Student: The target is the Stage 0 sporulation protein A homolog from Carboxydocella, possibly a single domain of it: MAEKKILIVDDQVGIRMLMREALKDLTSQLEMAASGQEAIEKFLSFQPDIMLIDLKMPGMNGLEVLEALQDKREKCRIILMTAYGELDVMSQVPKIGIDEYLTKPFDINELRQIITRYL

The starting design is a 93-residue minibinder: QEKKEFIKNELFNFLQQLFYMLGVEVSEEFIQTIKEEVDEFFEKVMKTDDPEEQMELFMNMIEKLFKKAGAPLNKELSKVLERIFEEFLEELQ

How does it sit on the target?

Tutor: Every structure and effect on binding here comes from computation, not experiment. On binder helix 1, Phe14, Leu18 and Met21 gather around target Leu18, while binder Gln17 and Tyr20 rest against target Pro105. Binder helix 4 covers target Val13 and Met17, and its Arg83 forms a salt bridge with target Glu21.

Student: Binder Gln17 touches target Ile15, Pro105 and Phe106, hydrogen-bonding to the Phe106 backbone. Imagine changing only this residue, with p.Gln17Met. How would affinity compare?

Tutor: Predicted affinity is higher, making this variant the running best. Methionine loses the hydrogen bond but keeps the same neighbours, whose nonpolar side chains probably suit it better.

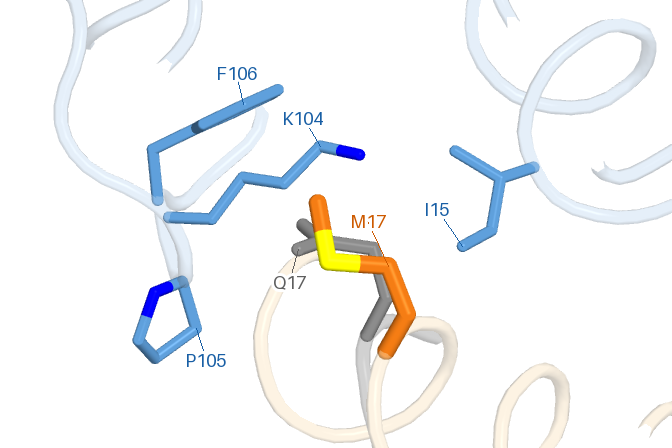
Binder p.Gln17Met, old side chain gray and new orange, with target Ile15, Lys104, Pro105 and Phe106 in blue. Dashes in these pictures mark polar contacts in a single prediction; the text goes by what most predictions agree on, which may be fewer bonds.

Student: Binder Asn13 grazes target Gln12, Tyr20 meets target Pro105, and Glu87 meets target Val13 and Met17. Could p.Asn13Val, p.Tyr20Phe and p.Glu87Tyr together weaken the interaction?

Tutor: Yes, they are predicted to weaken it, and are dropped. Phe20 additionally reaches target Phe106 and Asp107, Val13 brushes target Gln12 and Ile15, and Tyr87 keeps the old partners. These contacts don't explain the loss.

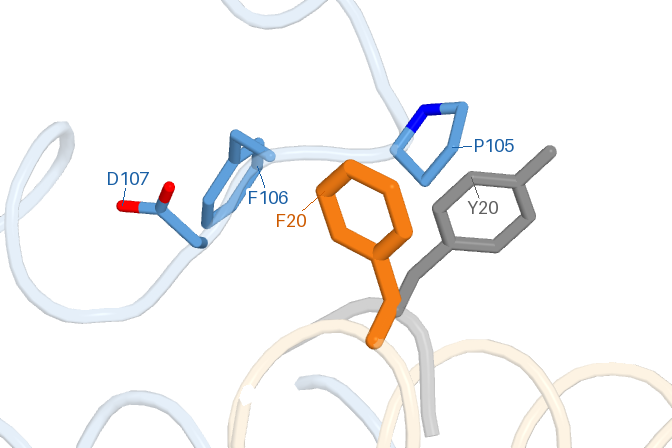
Binder p.Tyr20Phe beside target Pro105, Phe106 and Asp107.

Student: Binder Met21 touches target Leu18 and Phe106 and shares a backbone hydrogen bond with target Ile108; Arg83 pairs with target Glu21. What do p.Met21Asn and p.Arg83Ser do to binding?

Tutor: They weaken predicted binding, so neither stays. Asn21 hydrogen-bonds to the backbone of target Phe106 and Ile108, but the salt bridge disappears, and binder positions 18 and 21 lose contact with target Leu18. Either loss could be responsible.

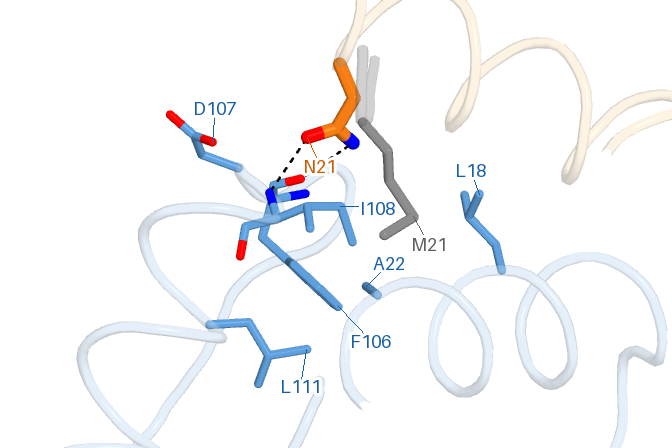
Binder p.Met21Asn near target Leu18, Phe106 and Ile108.

Student: Binder Val80 touches target Glu21, and Ile84 touches target Met17 and Leu18. Imagine the running best with just p.Val80Phe and p.Ile84Val. How would affinity compare?

Tutor: Computed affinity is much higher, and both carry forward. Phe80 spans target Met17, Leu18 and Glu21, while Val84 retains target Met17. The ring plausibly covers more nonpolar surface as valine makes room, though neither mutation is tested alone.

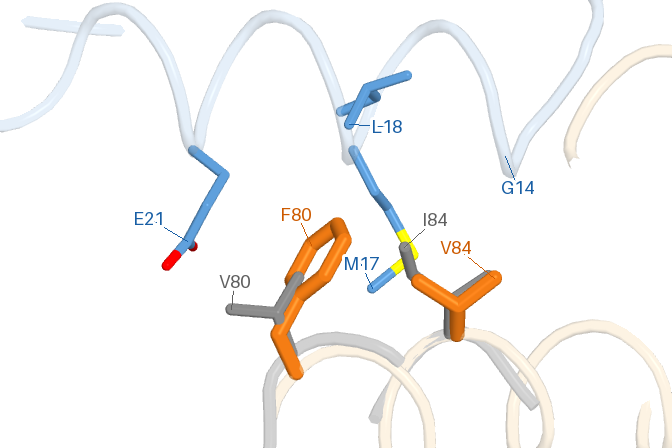
Binder p.Val80Phe and p.Ile84Val with target Gly14, Met17, Leu18 and Glu21.

Student: Binder Glu10 lies near target Asp11, Tyr20 touches target Pro105, Glu29 has no stable contact, and Glu87 meets target Val13 and Met17. Could p.Glu10His, p.Tyr20Lys, p.Glu29Lys and p.Glu87Ala weaken the interaction?

Tutor: Unlikely; they are expected to strengthen it, and all join the running best. His10 meets target Gln12, Lys20 lies along target Pro105, Phe106 and Asp107, and Ala87 retains target Val13. Less repulsion from target Asp11 and a positive charge near target Asp107 may both help.

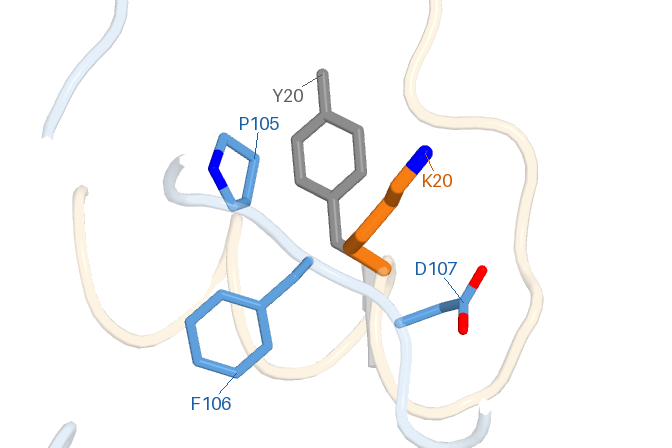
Binder p.Tyr20Lys beside target Pro105, Phe106 and Asp107.

Student: Binder Lys20 now lines that loop, and Phe14 touches target Gly14 and Leu18. What do p.Phe14Leu and p.Lys20Leu do to binding?

Tutor: They greatly weaken modelled binding and are discarded. Both leucines keep the old partners, so contacts alone give no explanation. The missing ring or missing charge might matter.

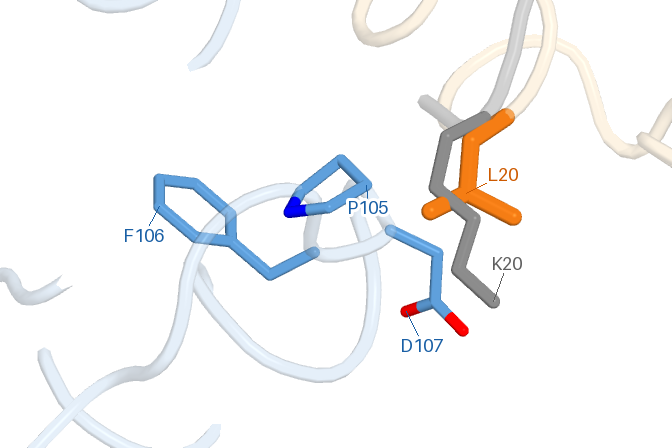
Binder p.Lys20Leu beside target Pro105, Phe106 and Asp107.

Student: Binder Lys79, on helix 4, has no lasting target contact. Imagine a variant differing only by p.Lys79Ser. How would affinity compare?

Tutor: Predicted affinity is comparable, so the running best stands. Serine also stays clear of the target. A salt bridge appears between binder Glu91 and target Arg16, without evident benefit.

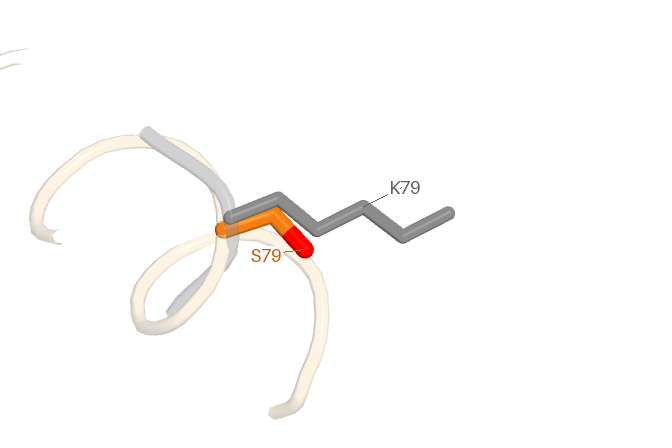
Binder p.Lys79Ser, with no target residue close enough to draw.

Student: Binder Gln93, at the chain's end, also lacks a regular partner. Could p.Gln93Asn weaken the interaction?

Tutor: Unlikely; it is predicted to stay similar, and the mutation is not kept. The shorter amide makes no stable contact either, presumably why little changes.

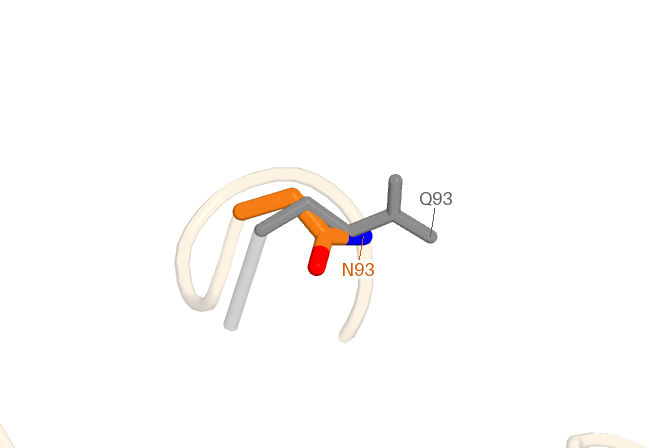
Binder p.Gln93Asn, with no target residue within drawing range.

Student: Binder Met17 touches target Ile15, Leu18 and Lys104 through Phe106. Phe80 covers target Met17, Leu18 and Glu21, and Ala87 meets target Val13. What do p.Met17Val, p.Phe80His and p.Ala87Phe do to binding?

Tutor: They sharply weaken predicted binding and are dropped. This variant cannot be placed reliably, so its contacts are unknown. A shorter side chain at 17, polarity at 80 or bulk at 87 could each disturb the fit.

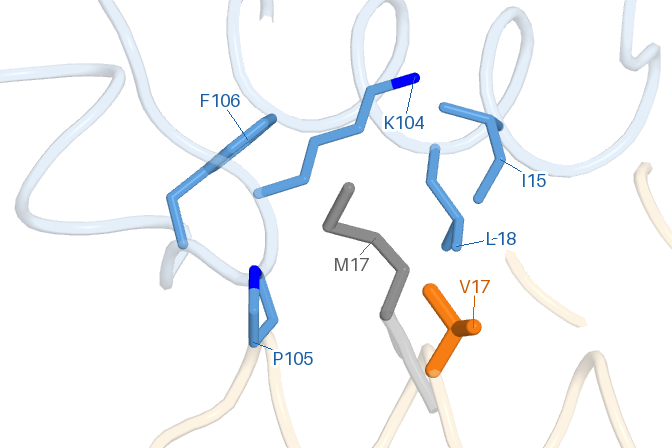
Binder p.Met17Val with target Ile15, Leu18, Lys104, Pro105 and Phe106.

Student: Binder Phe80 has those same partners, and Glu91 touches target Val13. Imagine only p.Phe80Tyr and p.Glu91Asp. How would affinity compare?

Tutor: Computed affinity is far lower, so neither stays. Tyr80 hydrogen-bonds to the backbone of target Met17 and Leu18 but stops packing against that methionine, while Asp91 only skims target Val13. Accommodating the hydroxyl may be costly, or the shorter acid may be to blame.

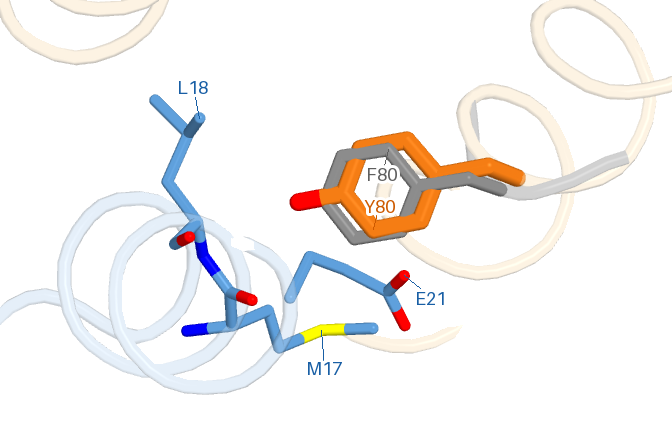
Binder p.Phe80Tyr beside target Met17, Leu18 and Glu21.

Student: Binder Met17, Lys20 and Met21 line the target loop around Phe106, and both methionines reach target Leu18. Could p.Met17Val, p.Lys20Arg and p.Met21Ala weaken the interaction?

Tutor: Yes, the predicted loss is large, and they are discarded. Val17 loses target Lys104 and Pro105, Arg20 retains only target Pro105, and Ala21 only target Ile108. Binder Phe14 and Leu18 also lose target Leu18, suggesting that the whole nonpolar cluster loosens.

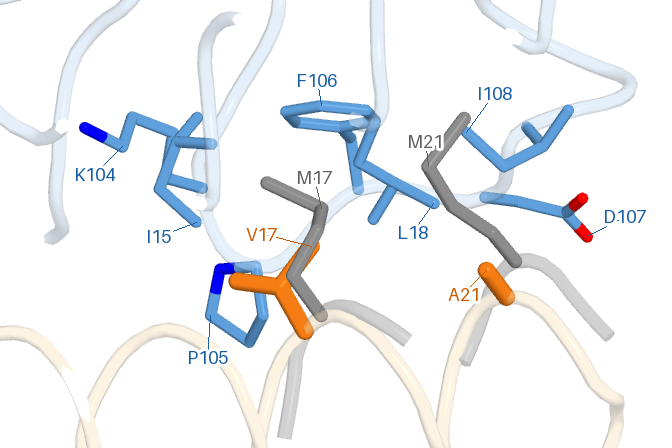
Binder p.Met17Val and p.Met21Ala with target Ile15, Leu18 and Lys104 through Ile108.

Student: Binder Leu18 touches target Leu18, Arg83 pairs with target Glu21, and Ala87 meets target Val13. What do p.Leu18Asp, p.Arg83Phe and p.Ala87Met do to binding?

Tutor: Modelled binding is much weaker, and the running best stands. No trustworthy arrangement emerges. Putting a charge in the nonpolar cluster and removing the salt bridge are both plausible causes.

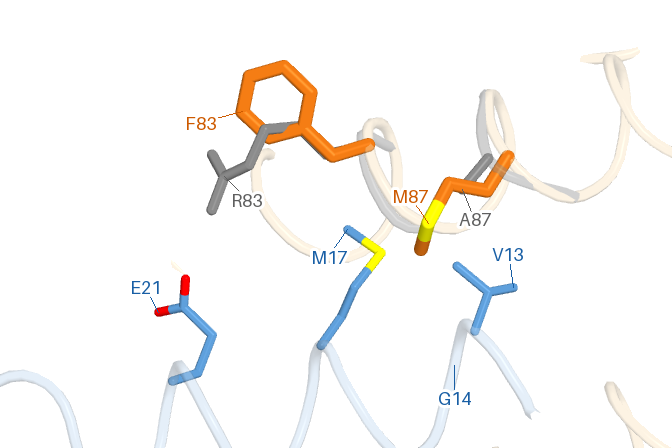
Binder p.Ala87Met and p.Arg83Phe, overlaid on the earlier design's pose, with target Val13, Gly14, Met17 and Glu21.

Student: Binder Asn13 now hydrogen-bonds to target Gln12, binder Phe14 and Leu18 touch target Leu18, and Arg83 pairs with target Glu21. Imagine p.Asn13Phe, p.Phe14Tyr, p.Leu18Asn and p.Arg83Tyr together. How would affinity compare?

Tutor: Expected affinity is far lower, so none is kept. The binder's placement is uncertain, but this variant again makes its position 18 polar and removes the arginine, perhaps with similar consequences.

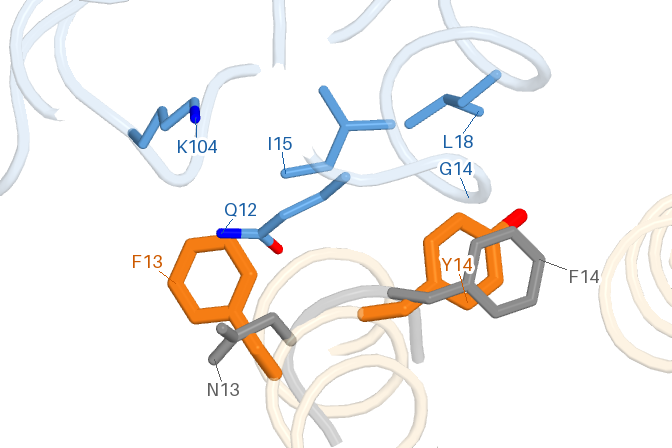
Binder p.Phe14Tyr and p.Asn13Phe with target Gln12, Gly14, Ile15, Leu18 and Lys104.

Student: Binder His10 touches target Gln12, while Ala87 and Glu91 meet target Val13. Could p.His10Ser, p.Ala87Met and p.Glu91Asp weaken the interaction?

Tutor: Yes, they are predicted to weaken it greatly, and are dropped. Met87 gains target Met17, but Ser10 hardly reaches target Gln12 and Asp91 loses contact. Both variants carrying Asp91 fare badly, which suggests length matters there without proving it.

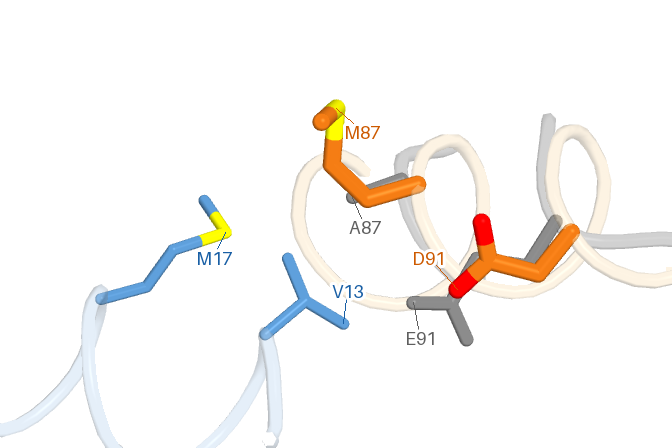
Binder p.Ala87Met and p.Glu91Asp beside target Val13 and Met17.

Student: Binder Asn13 has its hydrogen bond to target Gln12. What does p.Asn13Leu alone do to binding?

Tutor: It weakens predicted binding, so asparagine stays. Leucine merely brushes target Gln12 and Ile15, and binder Met17 loses target Lys104. The hydrogen bond is apparently traded for very little packing.

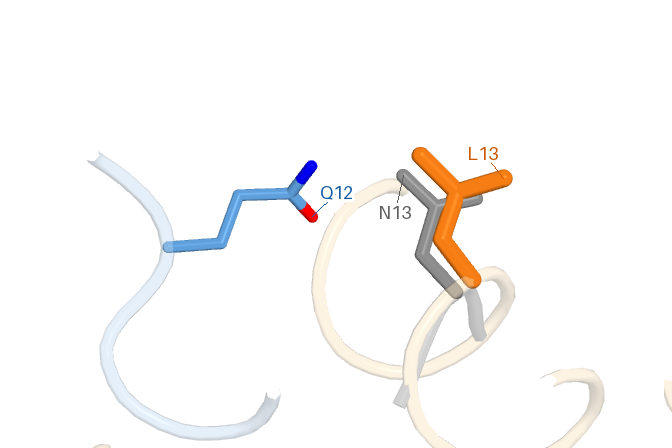
Binder p.Asn13Leu beside target Gln12.

Student: Binder Phe6 in helix 1, Ser27 in a loop and Glu82 in helix 4 have no persistent target contacts. Imagine p.Phe6Ile, p.Ser27Asp and p.Glu82Arg. How would affinity compare?

Tutor: Predicted affinity is higher, and all carry forward. None of the new residues engages the target, although binder Phe88 gains contact with target Gly14. The effect may be indirect, and its cause is unclear.

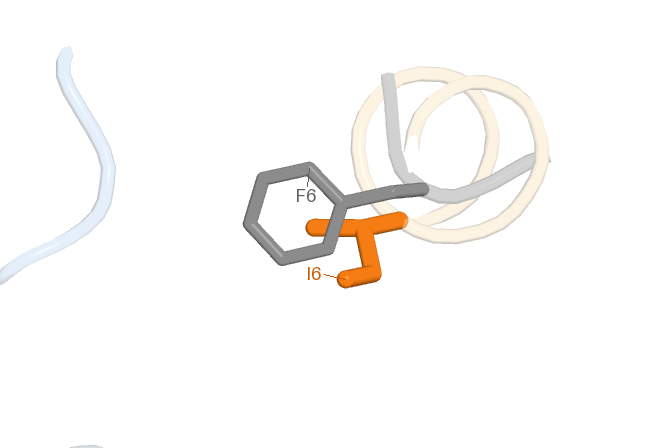
Binder p.Phe6Ile, with no target residue near enough to show.

Student: Which design is best overall?

Tutor: That variant, which is predicted to bind far better than the start. It carries p.Phe6Ile, p.Glu10His, p.Gln17Met, p.Tyr20Lys, p.Ser27Asp, p.Glu29Lys, p.Val80Phe, p.Glu82Arg, p.Ile84Val and p.Glu87Ala.

Its sequence is: QEKKEIIKNHLFNFLQMLFKMLGVEVDEKFIQTIKEEVDEFFEKVMKTDDPEEQMELFMNMIEKLFKKAGAPLNKELSKFLRRVFEAFLEELQ

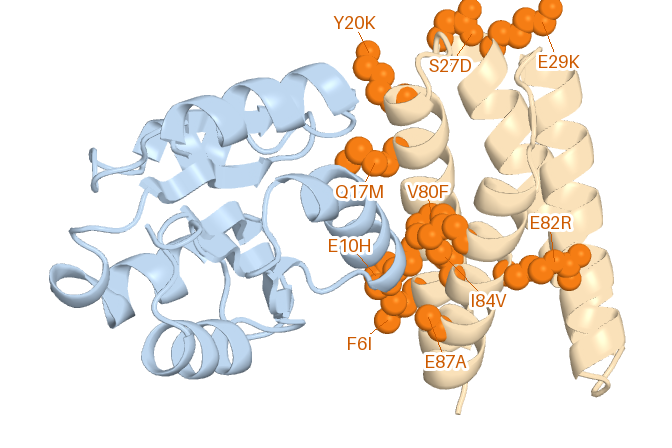
The final complex, with the target pale blue, the binder pale orange and side chains differing from the start as orange spheres.

Student: What does this target want from a binder?

Tutor: The predictions favor nonpolar cover around target Leu18 and the neighbouring Pro105 and Phe106. Binder Phe14, Leu18 and Phe80 supply it, along with long, flexible methionines at 17 and 21. Smaller Val84 sits against target Met17, while binder Ala87, Phe88 and Glu91 surround target Val13.

At the edges, they favor polar binder residues: His10 and Asn13 by target Gln12, Lys20 by target Asp107, and Arg83 paired with target Glu21. Of these preferences, only binder Met17 and Asn13 are supported by single mutations; the rest are inferred from contacts and combinations.

They argue against shortening the methionines or Glu91, adding polarity at binder positions 18, 21 or 80, and giving up the Asn13 hydrogen bond or the Arg83 salt bridge.